# Nanobody substitutions against L-rhamnose mutarotase

Target, L-rhamnose mutarotase: MERVCFLLRVRADRLDEYRERHRAVWSEMREALVECGWGNYTLFLRADGLLVGYLECEDFAAAQRCMEARAVNARWQAEMAPFFELPTGDRPGSDPAAPGRGAEEAAGTVFERLEEVFHLA

Starting nanobody binder, numbered sequentially along the chain: QVQLQESGGGLVQPGGSLRLSCAASGFTFNSSTMNWVRQAPGEGREWVSSIGSFLNTLYYADSVKGRFTIARDNVKNTLYLLMDSLKSDDTAVYYCAREDPVDDPDEIPPISWGQGTQVTVSS

Here is the predicted structure of the unmutated complex.
């Protein structure tokens, strides 16, 4: 069992709509998350757009791959994409192959997974 | 209709670099899991790298970590593989591939393949 915490950035000018969309996450999307083993999946949003995600799962890589295979996820992600800050690599005119770029920078928006440093059961 | 076309392969010396491109059309590119897969002569296909559709997580085979970088340009609908520190073991045909998402959780997603581009690493 893994406990996972990650960070993303929501555009500051889209926070209210982001909140509204998450008041009624599609039932098919919620079902897919459960089926793919996303336990206690919780998103926290700070007023400046920092998004903190938490979940519990058996294998985080497998849980992600399971969702990536689902058609509802493809539809949901297409609708959510405009809410996230564009990394440098996704901007028009950017060259993701430019010298000196790290893998995360070259691949566009990548979540940052945090290290667990304490747990009380 | 899903269409994938690779380019950028060629002959390089060991330690050299190449950038592969895959032009994509016929699907929503920015919300698809995209993959690079290679096939060396006389061998089966070996997964190389992916960029996931859920969190945009980058995945790499252990054999290429630290040397290869996957990237995509969602404006141009183009997937890239930046290959550095190439070795003779990297010689293969490199394919761009898309997993077609499915509604049925019991169904294995079908894969759409490009035509491939040859990478040859030799002295």
């Amino acid at each position: 069992m893994e406990r996972v915490c990650f960070l993303l950035r929501v555009r500051a000018d889209r926070l209210d709509e982001y909140r509204e969309r998450h008041r009624a996450v599609w039932s098919e999307m919620r079902e897919a998350l459960v089926e793919c083993g996303w336990g206690n999946y919780t998103l926290f949003l700070r007023a400046d757009g920092l998004l903190v995600g938490y979940l519990e799962c058996e294998d985080f890589a497998a849980a992600q791959r399971c969702m990536e295979a689902r058609a509802v996820n493809a539809r949901w992600q297409a609708e959510m994409a405009p809410f996230f800050e564009l990394p440098t690599g996704d901007r028009p005119g950017s060259d993701p192959a430019a010298p000196g770029r790290g893998a995360e920078e070259a691949a566009g928006t990548v979540f940052e997974r945090l290290e667990e440093v304490f747990h009380l059961a | 209709q899903v269409q994938l076309q690779e380019s950028g392969g060629g002959l390089v010396q060991p330690g050299g670099s190449l950038r592969l491109s895959c032009a994509a059309s016929g699907f929503t590119f920015n919300s698809s899991t995209m993959n690079w897969v290679r096939q060396a002569p006389g061998e089966g296909r070996e997964w190389v790298s992916s960029i996931g559709s859920f969190l945009n997580t980058l995945y790499y085979a252990d054999s290429v970590k630290g040397r290869f970088t996957i990237a995509r340009d969602n404006v141009k609908n183009t997937l890239y593989l930046l290959m550095d520190s190439l070795k003779s073991d990297d010689t293969a045909v490199y394919y761009c591939a898309r997993e077609d998402p499915v509604d049925d959780p019991d169904e294995i997603p079908p894969i759409s393949w490009g035509q491939g581009t040859q990478v040859t690493v030799s002295s």

All structures and outcomes below were predicted by computation, and none was measured in an experiment.

## Candidate 1: Tyr59→Asp

Tyr59→Asp in CDR2 was computed to be strongly unfavorable relative to the starting design. The tyrosine had rested against target Arg65 and hydrogen-bonded to target Glu68, while the variant could not be placed reliably. Aspartate removed the ring and may also have been repelled by that glutamate.

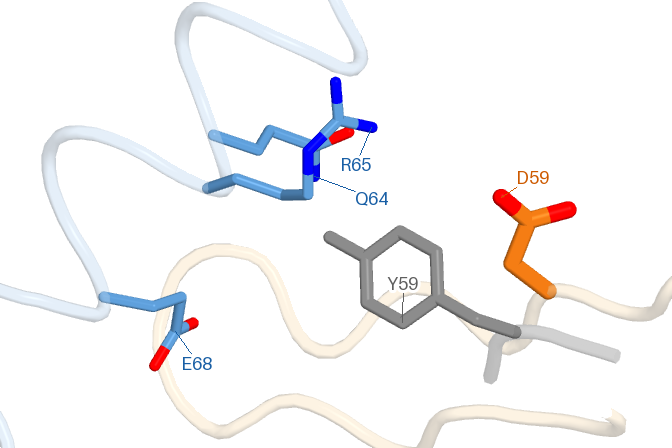
Tyr59→Asp beside target Gln64, Arg65 and Glu68, with the old side chain gray, the new one orange and target residues blue. Each close-up shows one of several predicted models, with close polar atoms joined by dashes; some don't hold up in repeat predictions, and the text doesn't count them.

## Candidate 2: Leu55→Gly

Leu55→Gly in CDR2 gave a far poorer predicted binder. The leucine had nestled among target Phe6, Phe60 and Phe111, and without it no dependable binding geometry emerged. Glycine, having no side chain, probably left this aromatic patch uncovered.

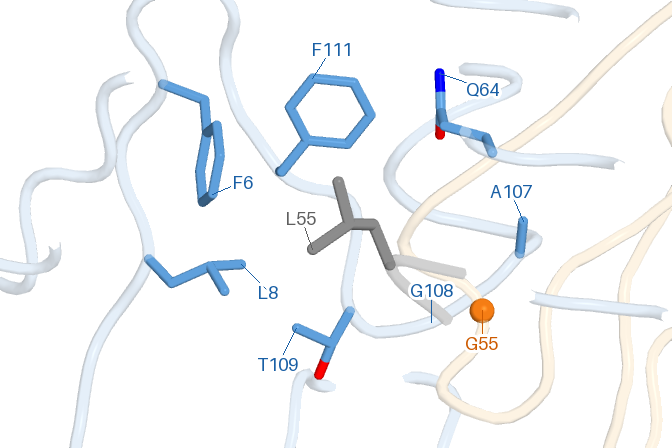
Leu55→Gly laid onto the earlier pose, with target Phe6, Leu8, Gln64 and Phe111.

## Candidate 3: Gly52→His

Gly52→His in CDR2 was predicted to be very harmful. The glycine had only grazed target Glu68, and the variant's placement was uncertain. Plausibly there was no room for an imidazole ring, or the loop needed glycine's backbone freedom.

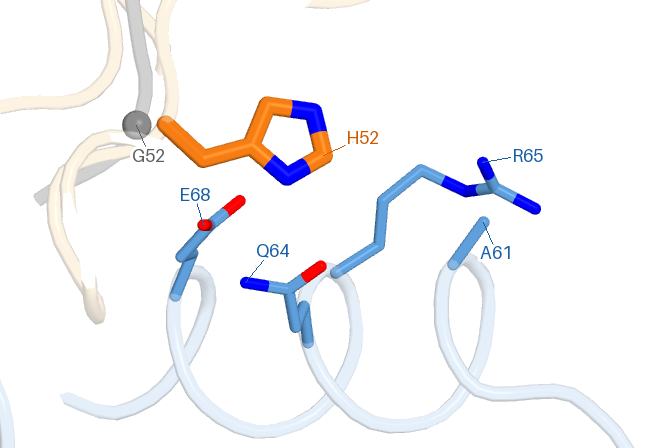
Gly52→His with target Ala61, Gln64, Arg65 and Glu68.

## Candidate 4: Asp106→Gly

Asp106→Gly in CDR3 was computed to be favorable, and this candidate became the running best. Neither residue kept a lasting contact with the target, so the contacts did not explain the gain. Removing a charge from an acidic loop, or loosening its backbone, may have helped indirectly.

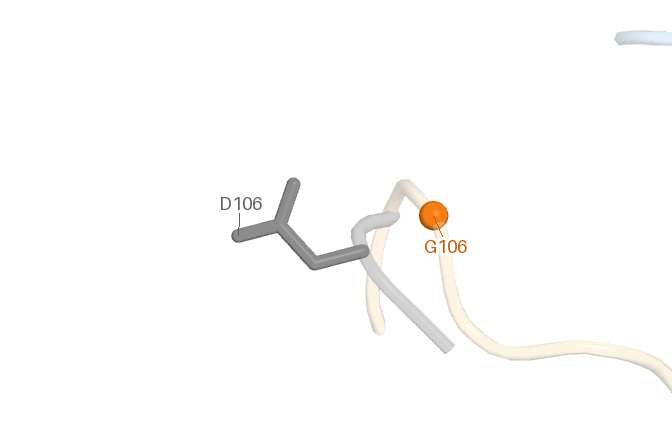
Asp106→Gly, with no target residue near enough to draw.

## Candidate 5: Phe29→Val, Asn30→Ser and Asn56→Gly

Phe29→Val and Asn30→Ser in CDR1, with Asn56→Gly in CDR2, made a better predicted binder and were all carried forward. Binder position 29 had no persistent target contact before or after. Ser30 brushed target Gln77 as well as Ala81, which the asparagine had already skimmed, and Gly56 came lightly against target Phe111.

Nearby, binder Leu55 gained packing against target Trp38 and Gln64, and the hydrogen bond to target Glu68 passed from binder Tyr59 to Thr33. Binder Asp103 also no longer lay near the like-charged target Glu28. The loops may have settled into a better fit, although no single substitution could be credited.

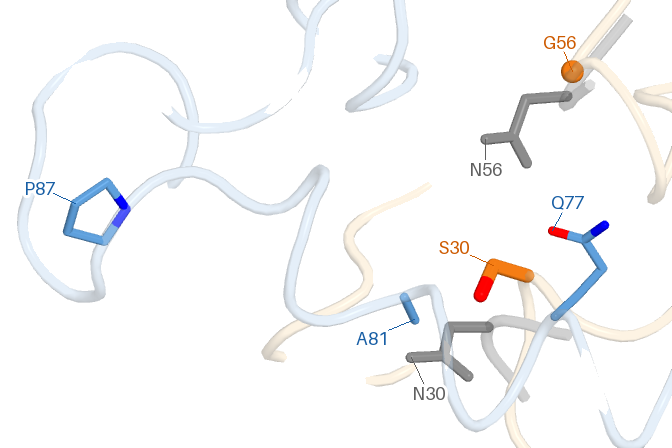
Asn30→Ser and Asn56→Gly with target Gln77, Ala81 and Pro87.

## Candidate 6: Gly52→Asn, Leu58→Tyr and Asp103→Phe

Combining Gly52→Asn and Leu58→Tyr in CDR2 with Asp103→Phe in CDR3 was predicted to be severely harmful. The old contacts had all been faint: Gly52 with target Glu68, Leu58 with target Ala107, and Asp103 with target Arg70, Ala71 and Arg75. No trustworthy complex was obtained. A side chain at binder position 52 was again a suspect, as was the loss of an acid near the target's arginines.

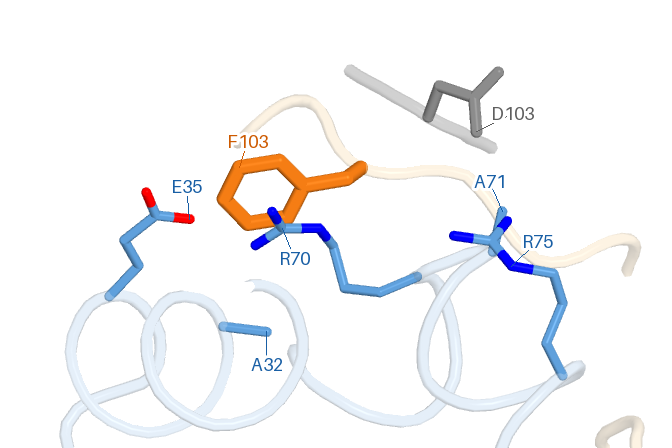
Asp103→Phe laid onto the earlier pose, with target Glu35, Arg70, Ala71 and Arg75.

## Candidate 7: Ser53→His, Phe54→Ser and Leu55→Tyr

With Ser53→His, Phe54→Ser and Leu55→Tyr in CDR2, the candidate was a much poorer predicted binder. In the running best, Ser53 hydrogen-bonded to target Asn73, Phe54 lay against target Met29, Leu33, Trp38 and Met67, and Leu55 met target Phe6, Trp38, Phe60, Gln64 and Phe111. The variant found no convincing position. More polar, differently sized residues probably suited this largely hydrophobic surface badly, though their effects could not be separated.

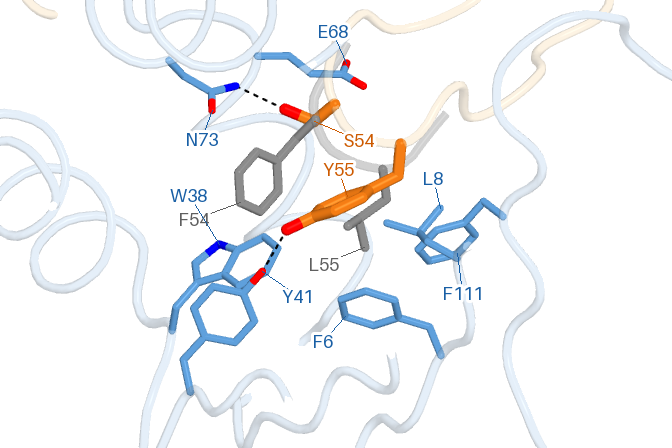
Leu55→Tyr and Phe54→Ser with target Phe6, Trp38, Tyr41, Asn73 and Phe111.

## Candidate 8: Ser53→Asp

Ser53→Asp in CDR2 was computed to be highly unfavorable. Aspartate retained the hydrogen bond to target Asn73, packed against target Glu68 and Gln77, and added a backbone hydrogen bond with Glu68. However, its negative charge sat close to that glutamate, and binder Phe54 lost its packing with target Met29, Leu33 and Trp38. Repulsion and a dislodged neighboring ring likely outweighed the added contacts.

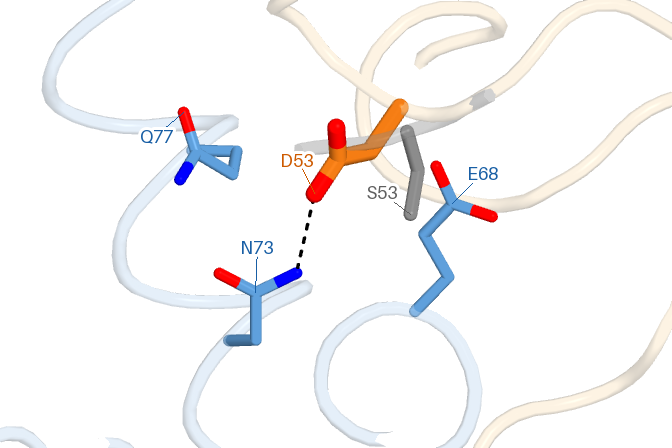
Ser53→Asp with target Glu68, Asn73 and Gln77.

## Candidate 9: Phe54→Trp, Pro105→Ala and Pro109→Ala

Phe54→Trp in CDR2, together with Pro105→Ala and Pro109→Ala in CDR3, was predicted to be very harmful. Phe54 had occupied the pocket around target Trp38, while the prolines had leaned on target Arg70 and Ala69, respectively. The new complex was too uncertain to interpret. The indole may have been too large, CDR3 may have lost useful rigidity, or both.

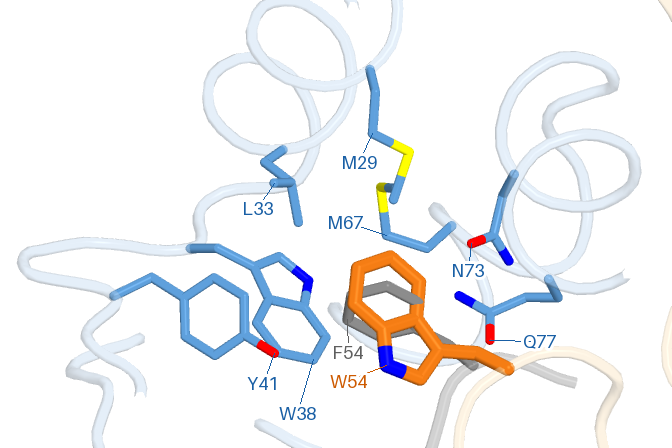
Phe54→Trp with target Met29, Leu33, Trp38, Tyr41 and Met67.

## Candidate 10: Thr57→Lys

Thr57→Lys in CDR2 produced a far poorer predicted binder. Threonine had hydrogen-bonded to target Gln64 and rested on target Phe111, whereas lysine merely skimmed Gln64. Binder Leu55 also lost its packing there, although binder Phe54 gained contact with target Asn73. A long, charged chain apparently could not replace threonine's compact pairing of hydroxyl and methyl groups.

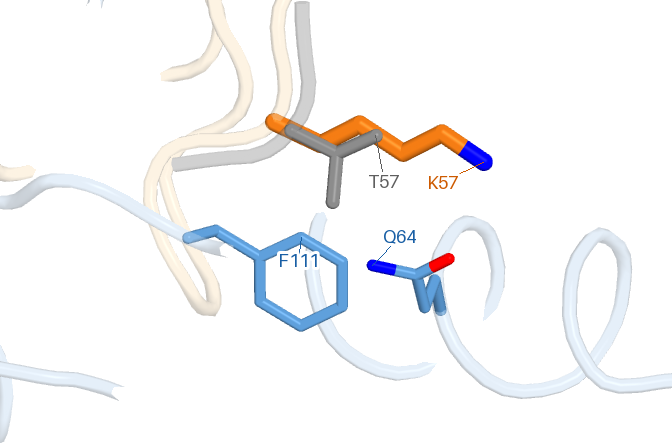
Thr57→Lys with target Gln64 and Phe111.

## Candidate 11: Phe54→Thr

Phe54→Thr in CDR2 was computed to be unfavorable. Threonine still touched target Trp38 and added a hydrogen bond to target Asn73, but no longer reached target Met29, Leu33 or Met67. Among other changes, the salt bridge from binder framework Arg19 to target Asp95 disappeared. The new polar contact probably compensated only partly for an underfilled pocket.

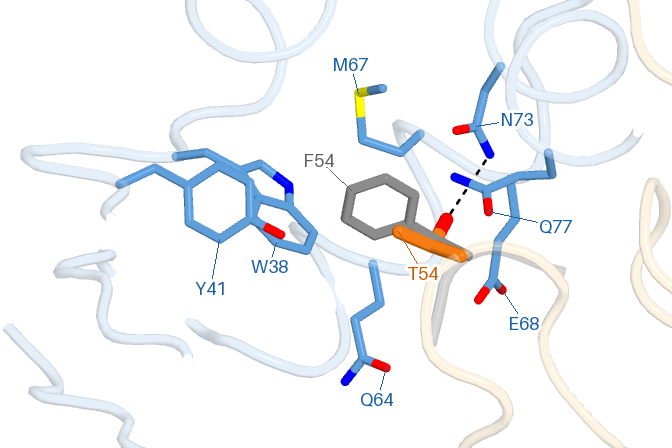
Phe54→Thr with target Trp38, Tyr41, Met67 and Asn73.

## Candidate 12: Thr57→Phe

Thr57→Phe in CDR2 was predicted to be strongly harmful. The ring lay against target Gln64 and Phe111 but could not supply threonine's hydrogen bond to Gln64, and binder Thr33 lost its bond to target Glu68. Together with the lysine result, this suggested that the site called for a small hydrogen-bonding side chain.

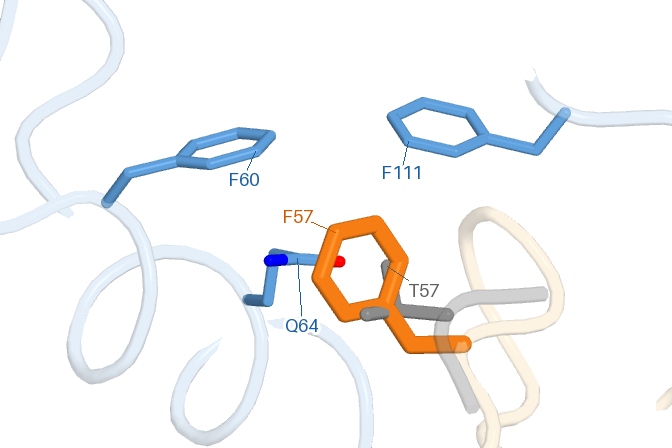
Thr57→Phe with target Phe60, Gln64 and Phe111.

## Candidate 13: Thr33→Arg

Thr33→Arg in CDR1 was predicted to be helpful and joined the running best. Where threonine had hydrogen-bonded to target Glu68, arginine formed a salt bridge and packed along both that residue and target Arg65. Binder Phe54 gained contact with target Tyr41, and binder Ser53 traded its earlier bond to target Asn73 for backbone hydrogen bonds with Glu68 and Asn73. The charge pairing and added packing presumably outweighed the nearby positive charge of target Arg65.

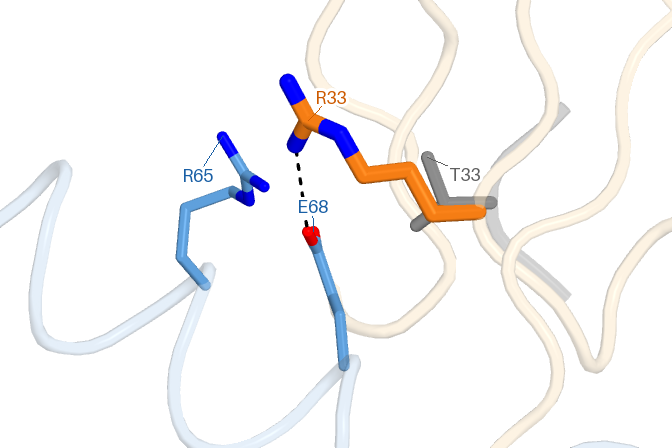
Thr33→Arg with target Arg65 and Glu68.

## Candidate 14: Ser31→Arg, Tyr59→Arg and Asp103→Ser

Ser31→Arg, Tyr59→Arg and Asp103→Ser, one in each CDR, were jointly computed to be very unfavorable. Arg31 kept serine's contact with target Ala78 but not Ala74. Arg59 reached target Ala61 and hydrogen-bonded to target Gln64, which tyrosine had only brushed. Ser103 grazed target Ala71 and lacked aspartate's salt bridge to target Arg75.

The nanobody also shifted, and its Phe54 lost contact with target Tyr41. The missing salt bridge and altered seating were plausible causes, but neither was isolated.

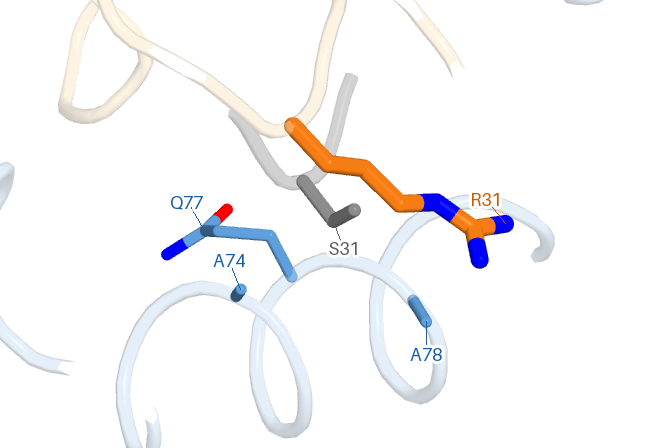
Ser31→Arg with target Ala74, Gln77 and Ala78.

## Candidate 15: Phe54→Leu, Thr57→Leu and Tyr59→Phe

The CDR2 substitutions Phe54→Leu, Thr57→Leu and Tyr59→Phe yielded a much poorer predicted binder. Leu54 held target Trp38 and Met67 but lost Leu33 and Tyr41. Leu57 kept target Phe111 without the hydrogen bond to target Gln64, and Phe59 made no lasting contact. Binder Leu55 also lost packing with target Trp38 and Gln64. Hydrophobicity alone seemed insufficient without matching shape and polar contacts.

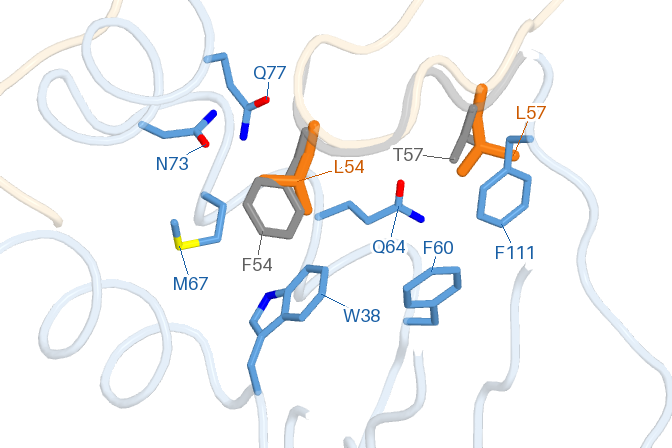
Phe54→Leu and Thr57→Leu with target Trp38, Gln64, Met67 and Phe111.

## Candidate 16: Ser31→Gly, Phe54→Trp and Val102→Ile

Ser31→Gly in CDR1, Phe54→Trp in CDR2 and Val102→Ile in CDR3 were together predicted to be highly harmful. Gly31 exchanged packing on target Ala74 and Ala78 for glancing contacts, while Ile102 preserved the backbone hydrogen bonds to target Ala69 and Ala71. Trp54 left phenylalanine's pocket for target Phe6, Leu8, Gln77 and Phe84. The binder moved, and its Leu55 lost target Trp38 and Phe60. This fitted the idea of an oversized indole, although tryptophan was never tried alone.

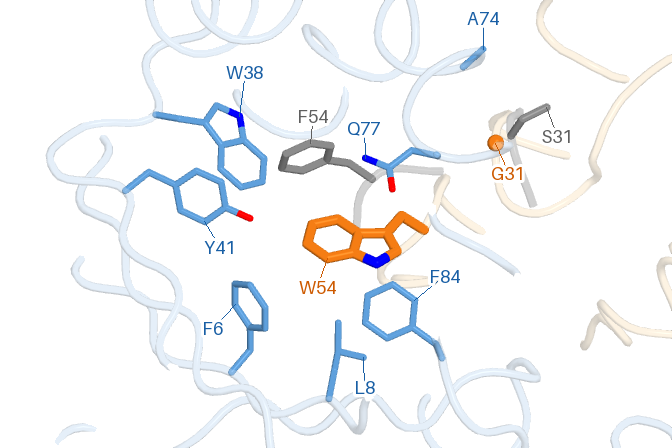
Phe54→Trp and Ser31→Gly with target Phe6, Leu8, Ala74, Gln77 and Phe84.

## The overall best design

Candidate 13 was the overall best and a far better predicted binder than the start, with a confidently modelled interface. It carried Phe29→Val, Asn30→Ser, Thr33→Arg, Asn56→Gly and Asp106→Gly.

Final sequence: QVQLQESGGGLVQPGGSLRLSCAASGFTVSSSRMNWVRQAPGEGREWVSSIGSFLGTLYYADSVKGRFTIARDNVKNTLYLLMDSLKSDDTAVYYCAREDPVDDPGEIPPISWGQGTQVTVSS

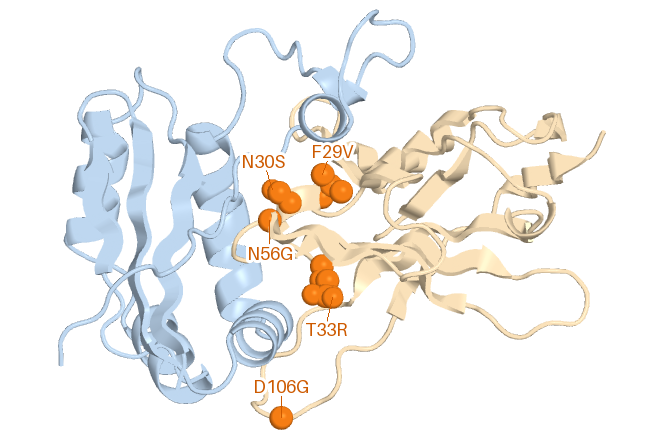
The whole final complex, with the target pale blue, the binder pale orange and side chains that differ from the start as orange spheres.

## What this target wants from a binder

The predictions favored a closely fitted hydrophobic center in CDR2: Phe54 against target Leu33, Trp38, Tyr41 and Met67, and Leu55 against target Phe6, Trp38, Phe60 and Phe111. Around it they favored small residues, namely Gly52, Ser53 bonding with target Glu68 and Asn73, and Thr57 bonding with target Gln64.

Beyond that center, the preferred model paired charges, with binder Arg33, Glu99 and Asp103 meeting target Glu68, Arg65 and Arg75, respectively. Only Arg33 was supported by a single substitution. The binder's CDR3 also covered target Ala69 to Ala71 with Pro101, Pro105, Pro109 and the backbone of Val102.

The predictions disfavored aspartate at binder positions 53 and 59, near target Glu68, along with smaller side chains at 54 or 55 and bulky ones at 52 or 57. Tryptophan at 54 and removal of the acid at 103 also looked worth avoiding, though that evidence came only from combined substitutions.